Q: The target is a bacterial DUF1788 domain-containing protein: MSDWKRRLTQDLEPVLMADDPRPQISAYHDMPYAIFRYLPEHEFAVRQEVALLRTRLEQAGKRVTVISLARCLQEAFAREGLSMKRIMQAEKRTGTDRMVATVHGILSHRQPLDDLVAEHMPAEADPRRDVVFITRAGALFPFYRTSSLLEQLKGKVHVPSVLFYPGELDGAAGLRFMGVLDAEHNYRPKIF

The starting nanobody, numbered sequentially rather than by an antibody scheme, is: QVQLQESGGGLVQAGGSLRLSCTTSGFTFLVDSLSWFRQAPGEEREFVGAIILLEGGTDYADSVKGRFTISRDNAKNTFYLQMNSLKTEDTAVYYCAKGDGDLDVRLVKTMDYWGQGTQVTVSS

Backbone model:
């Protein structure tokens, strides 16, 4: 059994199956989220096992909500009236760094990513029944740091939530988001 | 306007190597995927491998895993399928296709756009 599959099924799954997962993923009630890390090369295998995990949780009476960060990013662009064609044209004209800063500004200020994620949280949330999967974190690279998202979600998430993180925990390089060092090394959520 | 064009097909002896190219335009990197499929005469299109454009994650059919590799050159808007240790069973028309990275990239029905295909023939 691969390392990530063992961590998913033997470490994370039992926590999510608990009547109240929150004490095992955070000491703080306004930060009830965990990180599940995996190497980007395992993305498709992880997706398959996460779908099976969702089925097992639902069979056990949990309500699983999946929030795609790729869709949230696309939604932010749509609300700004931006198309990917215009963004790619701006990159050619002004360079990658300027384009990245522009997209970062949109997600930070104009269409805050944390607000978009919060909009997709389950209605009438029950922390003993609801589990949220936040997926496609790779879509934020290089525009927005996952550490910033989790910090901005403080107080906005009230059900056990898992961020599926393509990266590695080992040292500074272990939290390299899609091959670039994250500026933040002090993640407060439990990392599985 | 989404467009895909395969190239690089041809005749190769068993055990040889060949690299296919898929030149693309009009992709939305946020949600798009690129998949390779192949079709032998009288067969249905068979999944070969895929890449999710934004994340870069790859997946392969068991029949080609370890022998085929997908890579990309963003400067040229081109994806590659490197085929090593070719077998006569690999003979087919190879297609690249655009799909949605949130959907199952292994399924023909989830693909939005297809290239015209390039013939690969592996002789014994």
């Amino acid at each position: 059994m691969s390392d990530w599959k063992r961590r998913l099924t033997q470490d994370l799954e039992p926590v999510l199956m608990a009547d109240d997962p929150r004490p095992q993923i955070s000491a703080y009630h306004d930060m009830p989220y965990a990180i599940f890390r995996y190497l980007p090369e395992h993305e498709f295998a992880v997706r398959q096992e996460v779908a099976l995990l969702r089925t097992r949780l639902e069979q056990a009476g949990k309500r699983v909500t999946v929030i795609s960060l790729a869709r949230c990013l696309q939604e932010a662009f749509a609300r700004e009236g931006l198309s990917m064609k215009r963004i790619m044209q701006a990159e050619k004209r002004t360079g990658t760094d300027r384009m990245v800063a522009t997209v970062h500004g949109i997600l930070s200020h104009r269409q805050p990513l944390d607000d978009l994620v919060a909009e997709h949280m389950p209605a009438e949330a029950d922390p003993r029944r609801d589990v949220v999967f936040i997926t496609r974190a790779g879509a934020l690279f290089p525009f927005y740091r996952t550490s910033s998202l989790l910090e901005q979600l403080k107080g906005k998430v009230h059900v056990p939530s898992v961020l599926f993180y393509p990266g590695e925990l080992d040292g500074a390089a272990g939290l390299r988001f899609m091959g670039v060092l994250d500026a933040e090394h002090n993640y407060r959520p439990k990392i599985f | 306007q989404v467009q895909l064009q395969e190239s690089g097909g041809g005749l190769v002896q068993a055990g040889g190597s060949l690299r296919l190219s898929c030149t693309t335009s009009g992709f939305t990197f946020l949600v798009d995927s690129l998949s390779w499929f192949r079709q032998a005469p009288g067969e249905e299109r068979e999944f070969v491998g895929a890449i999710i454009l934004l994340e870069g994650g790859t997946d392969y059919a068991d029949s080609v895993k370890g022998r085929f590799t997908i890579s990309r050159d963003n400067a040229k808007n081109t994806f590659y399928l490197q085929m090593n240790s070719l077998k006569t069973e690999d003979t087919a028309v190879y297609y690249c296709a655009k799909g949605d990275g949130d959907l199952d990239v292994r399924l023909v029905k989830t693909m939005d756009y297809w290239g015209q295909g390039t013939q690969v023939t592996v002789s014994s």

A: All the structures and binding effects discussed here are computed predictions, not measurements.

Q: The binder's Asp59, in CDR2, rests against the target's Phe44. Could Asp59Arg weaken the interaction?

A: Yes, it is predicted to weaken it greatly, and no reliable bound arrangement emerges. A long, positive side chain may fit poorly beside this helix.

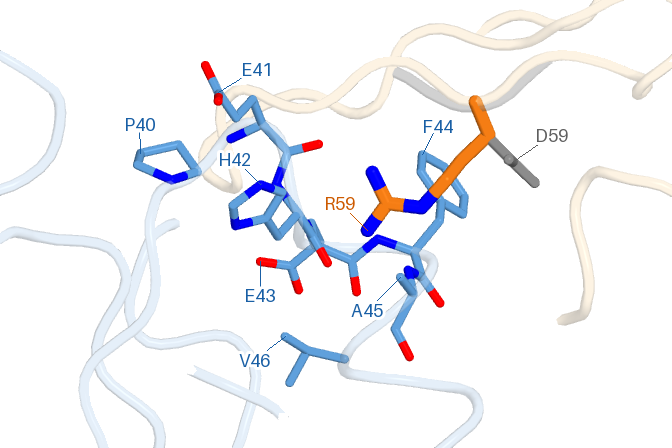
Asp59Arg near the target's Glu43 and Phe44, with the old side chain gray, the new one orange and target residues blue. Throughout, dashed lines are the polar contacts of just the one model drawn; the description keeps to bonds found in a majority of the models.

Q: Glu55 in CDR2 forms a salt bridge with the target's Arg136 and touches its Gly138, but lies near its like-charged Glu43. Evaluate the effect of Glu55Gly on affinity.

A: Predicted affinity falls sharply, and the binder's placement becomes uncertain. Losing the salt bridge and packing probably outweighs any relief from repulsion.

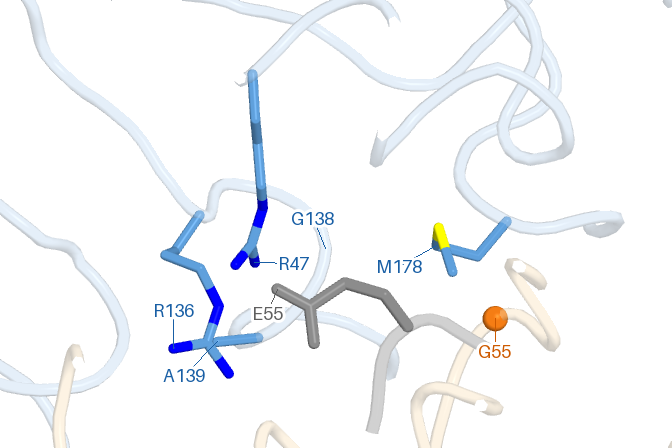
Glu55Gly with the target's Arg136, Gly138 and Ala139.

Q: Asp100 in CDR3 makes a salt bridge to the target's Arg71. True or false: with Asp100Tyr, the binder is expected to bind less well than the incumbent, the best design so far.

A: True, it should bind far less well. No convincing complex forms, plausibly because a bulky, neutral ring cannot replace the charge pairing.

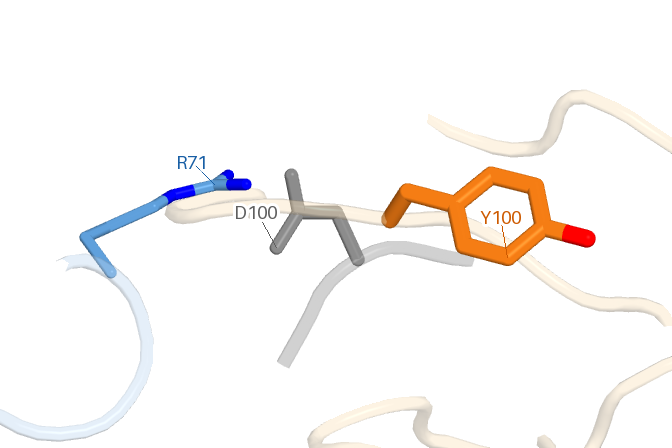
Asp100Tyr beside the target's Arg71.

Q: Thr58 in CDR2 only grazes the target's Glu41 and Phe44. Is the Thr58Ser mutant going to bind worse?

A: No, about equally in the prediction. Serine still brushes Phe44, and the binder's Arg106 gains contact with the target's Gln48. Threonine's methyl group seems to matter little, and the starting design remains the incumbent.

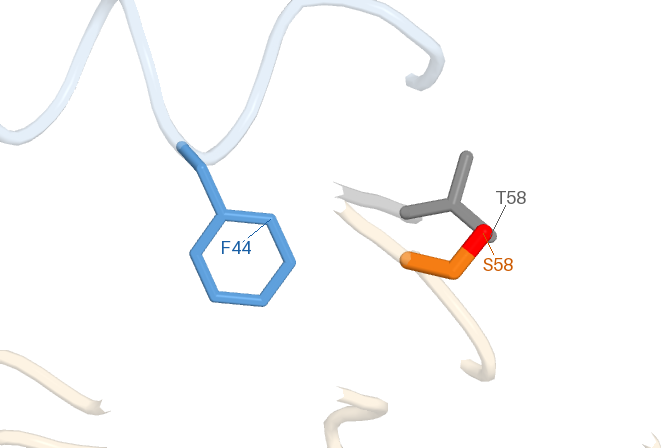
Thr58Ser beside the target's Phe44.

Q: Gly101 in CDR3 has a backbone hydrogen bond to the target's Arg47. What does Gly101Pro do to binding?

A: It weakens predicted binding severely, leaving no trustworthy pose. Proline's ring may prevent the loop shape that this bond requires.

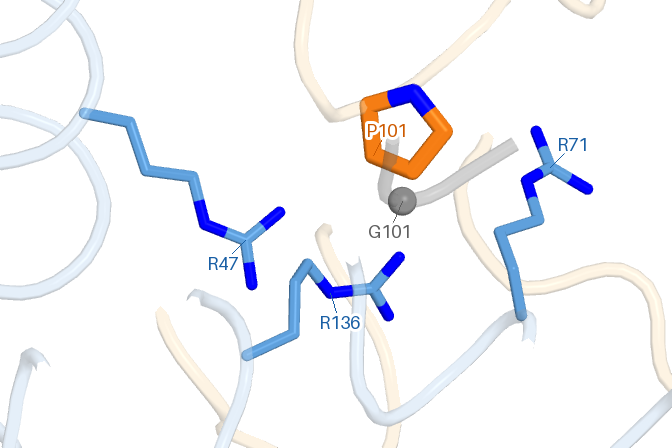
Gly101Pro among the target's Arg47, Arg71 and Arg136.

Q: Does Gly101Gln, replacing the same Arg47-bonded glycine, disrupt association with the target?

A: Yes, modelled association is disrupted, though less than with proline, and the new contacts are uncertain. Since a flexible side chain also hurts, the site may need glycine's small size or backbone freedom.

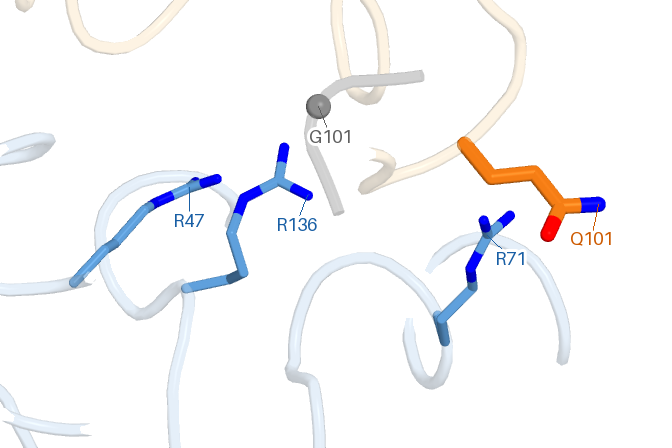
Gly101Gln among the target's Arg47, Arg71 and Arg136.

Q: Back at the binder's Glu55, partner of the target's Arg136, could Glu55Trp weaken the interaction?

A: Yes, a large loss is predicted, with no dependable placement. Tryptophan offers ample packing surface but no negative charge, suggesting that bulk cannot stand in for glutamate.

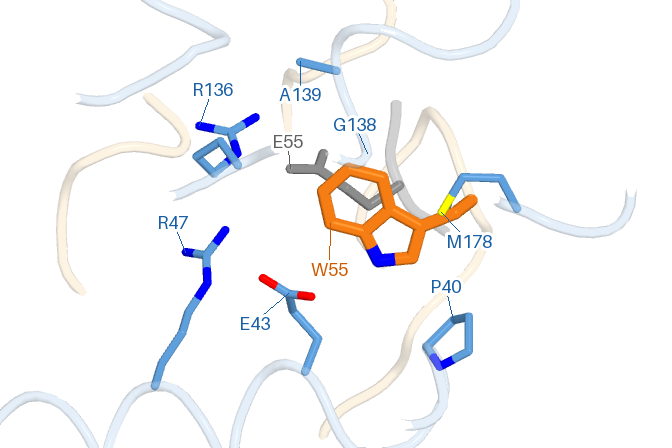
Glu55Trp with the target's Glu43, Arg47, Arg136 and Gly138.

Q: Phe27 in CDR1 has no lasting target contact, while Glu55 has that salt bridge. Evaluate the effect of Phe27Val/Glu55Gln on affinity.

A: Computed affinity drops steeply, and the binding geometry is unresolved. Glutamine keeps roughly glutamate's shape without its charge, so the lost bridge is a plausible cause, but Phe27Val may contribute too.

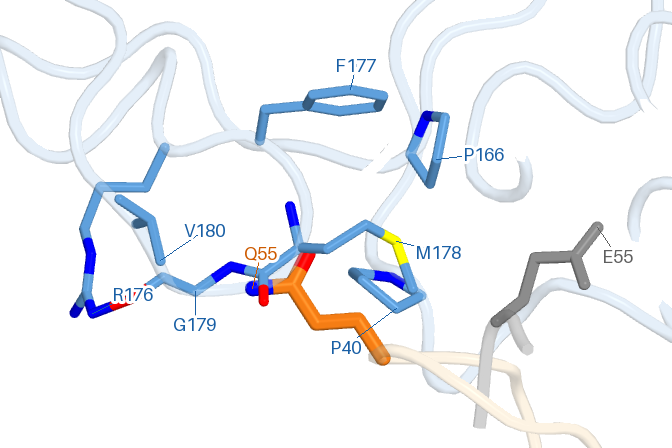
Glu55Gln, overlaid on the earlier pose, with the target's Pro40, Arg176 and Met178.

Q: Glu55Asp/Gly101Ala changes the binder residues that meet the target's Arg136 and Arg47, respectively. True or false: this mutant is expected to bind less well than the incumbent.

A: True, much less well, with no clear pose predicted. Aspartate keeps the charge but may be too short, and alanine may crowd the loop; their effects cannot be separated. The incumbent is still the starting design.

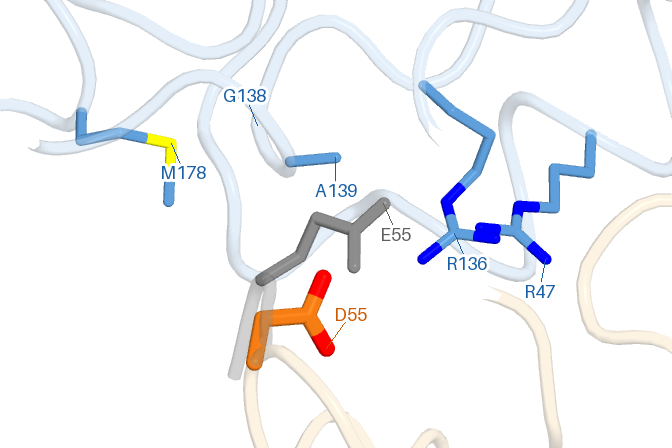
Glu55Asp with the target's Arg47, Arg136 and Gly138.

Q: Phe29 in CDR1 lies against the target's Met84. Is the Phe29Asn mutant going to bind worse?

A: No, it is predicted to bind better, and it becomes the incumbent. Asn29 sits against the target's Gln74 instead, and the binder's Leu30 gains a backbone hydrogen bond to that glutamine. A smaller, polar residue may let the loop settle along this helix.

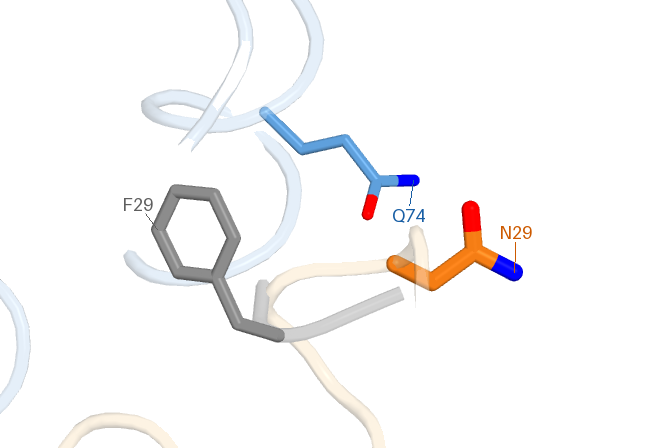
Phe29Asn beside the target's Gln74.

Q: Ile52 in CDR2 contacts the target's Phe44 and Arg47. What does Ile52Leu do to binding?

A: It strengthens predicted binding and is carried forward with Phe29Asn. Leucine keeps both partners, while the binder's Val31 gains packing against the target's Gln74. Moving the branch point away from the backbone may give a better hydrophobic fit.

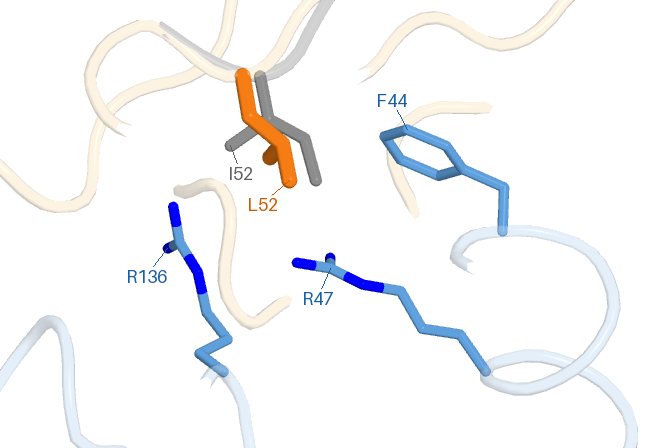
Ile52Leu with the target's Phe44, Arg47 and Arg136.

Q: With that leucine now against the target's Phe44 and Arg47, does Leu52Arg disrupt association?

A: Yes, modelled association is badly disrupted, and the binder cannot be placed reliably. Arginine probably spoils the nonpolar packing while bringing positive charge close to Arg47. Leu52 stays.

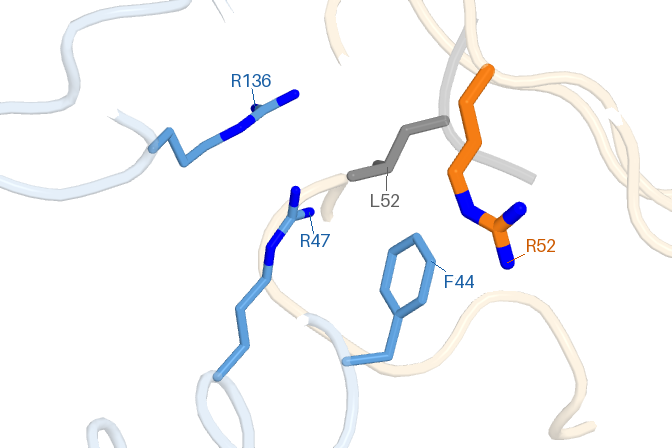
Leu52Arg with the target's Phe44, Arg47 and Arg136.

Q: Thr28 in CDR1 makes no consistent contact, and Leu54 in CDR2 leans on the target's Ala139. Could Thr28Leu/Leu54Ile weaken the interaction?

A: Unlikely; the pair is predicted to strengthen it, and both mutations join the incumbent. Leu28 just skims the target's Met84, Ile54 keeps the Ala139 contact, and the binder's Phe27 now rests on the target's Lys85. Better seating of CDR1 may be the reason, but neither mutation can be credited alone.

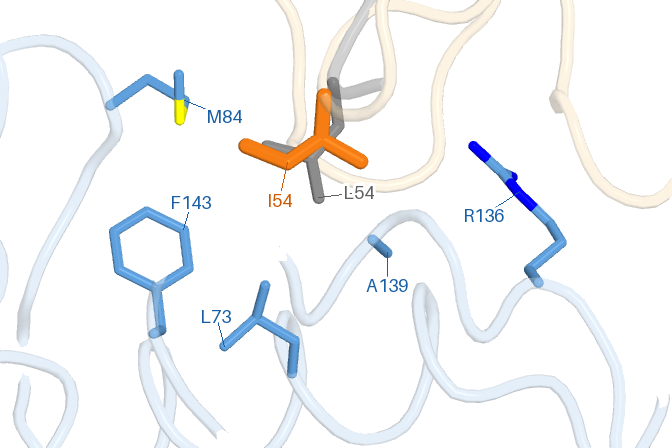
Leu54Ile with the target's Leu73, Ala139 and Phe143.

Q: Val31 in CDR1 nestles against the target's Ala70, Arg71 and Gln74, with backbone hydrogen bonds to its Gln74 and Arg136. Evaluate the effect of Val31Ile on affinity.

A: Predicted affinity decreases, so valine stays. Isoleucine makes all the same contacts, which therefore do not explain the loss. Perhaps the space is too snug for an extra carbon.

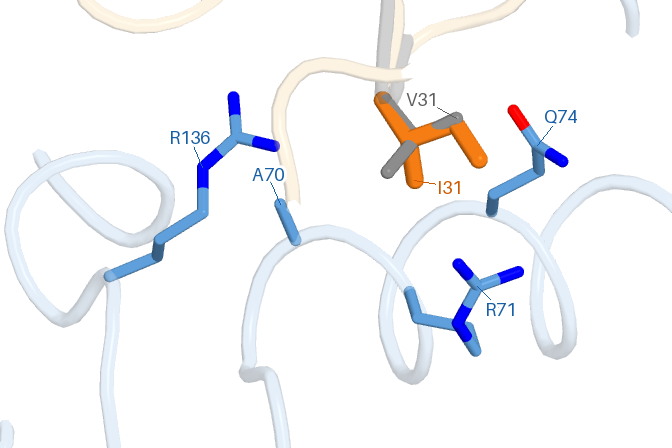
Val31Ile with the target's Ala70, Arg71, Gln74 and Arg136.

Q: The incumbent's Leu52 touches the target's Phe44. True or false: with Leu52Asn, the binder is expected to bind less well.

A: True, the predicted loss is large, and no well-defined complex remains. Asparagine is near leucine in size but polar, which, together with the arginine result, suggests this position needs a hydrophobic side chain.

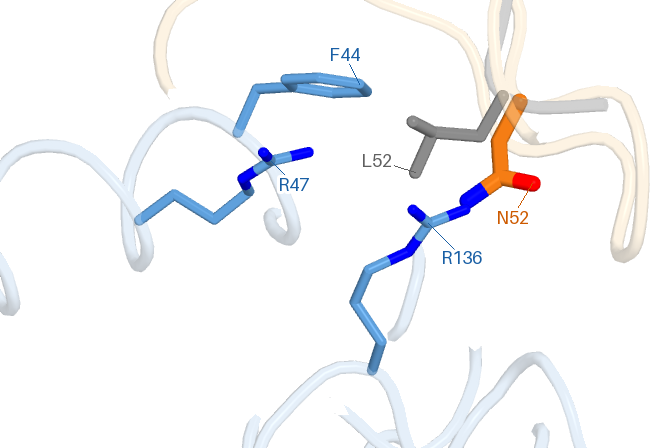
Leu52Asn with the target's Phe44, Arg47 and Arg136.

Q: Leu30 in CDR1 sits against the target's Leu73, Gln74, Phe77 and Met84, with its backbone bond to Gln74. Is the Leu30His mutant going to bind worse?

A: Yes, it is computed to bind worse, so leucine stays. Histidine loses Leu73 while keeping the other contacts, and the binder's Phe27 comes away from the target's Lys85. A flat, polar ring probably suits this oily patch less well.

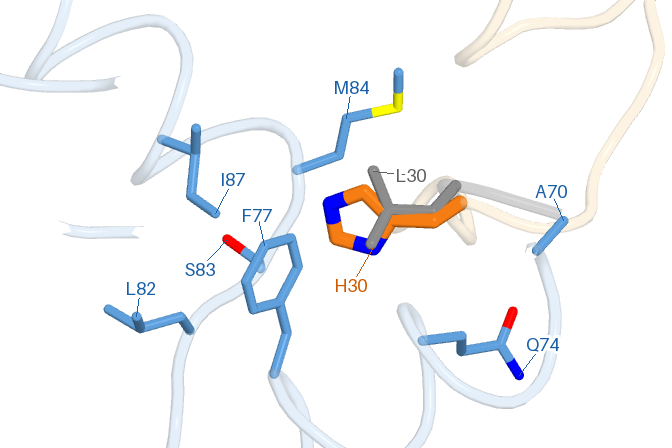
Leu30His with the target's Gln74, Phe77 and Met84.

Q: Which design comes out best overall?

A: The one carrying Thr28Leu/Phe29Asn/Ile52Leu/Leu54Ile. It is predicted to bind far better than the start, and its interface is modelled with confidence. Its sequence is: QVQLQESGGGLVQAGGSLRLSCTTSGFLNLVDSLSWFRQAPGEEREFVGAILLIEGGTDYADSVKGRFTISRDNAKNTFYLQMNSLKTEDTAVYYCAKGDGDLDVRLVKTMDYWGQGTQVTVSS

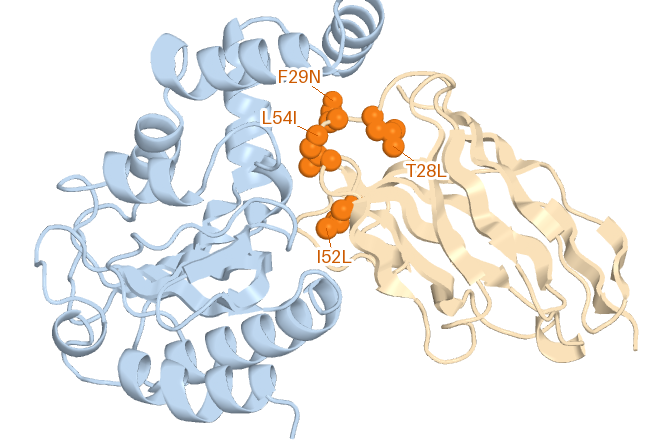
The whole final complex, with the target pale blue, the binder pale orange and side chains that differ from the start as orange spheres.

Q: What does this target want from a binder?

A: The predictions favor acidic side chains facing its arginines: the binder's Glu55 toward Arg136 and Asp100 toward Arg71. The binder's Asp102 bridges both and hydrogen-bonds to the target's Ser68, though no mutant tests it. Between the two aspartates, glycine is preferred at 101, where the backbone meets the target's Arg47.

They also favor well-fitted aliphatic residues against the target's helices: Leu52 on Phe44, Leu30 on the patch of Leu73, Phe77 and Met84, and Val31 beside Ala70 and Gln74. The binder's small, polar Asn29 suits the Gln74 surface, while Leu28 and Ile54 are supported only as a pair.

The predictions argue against replacing the binder's Glu55, putting tyrosine at 100 or arginine at 59, adding a side chain at 101, making 30 or 52 polar, and enlarging 31. At the packed positions, even one added or shifted carbon can change predicted affinity.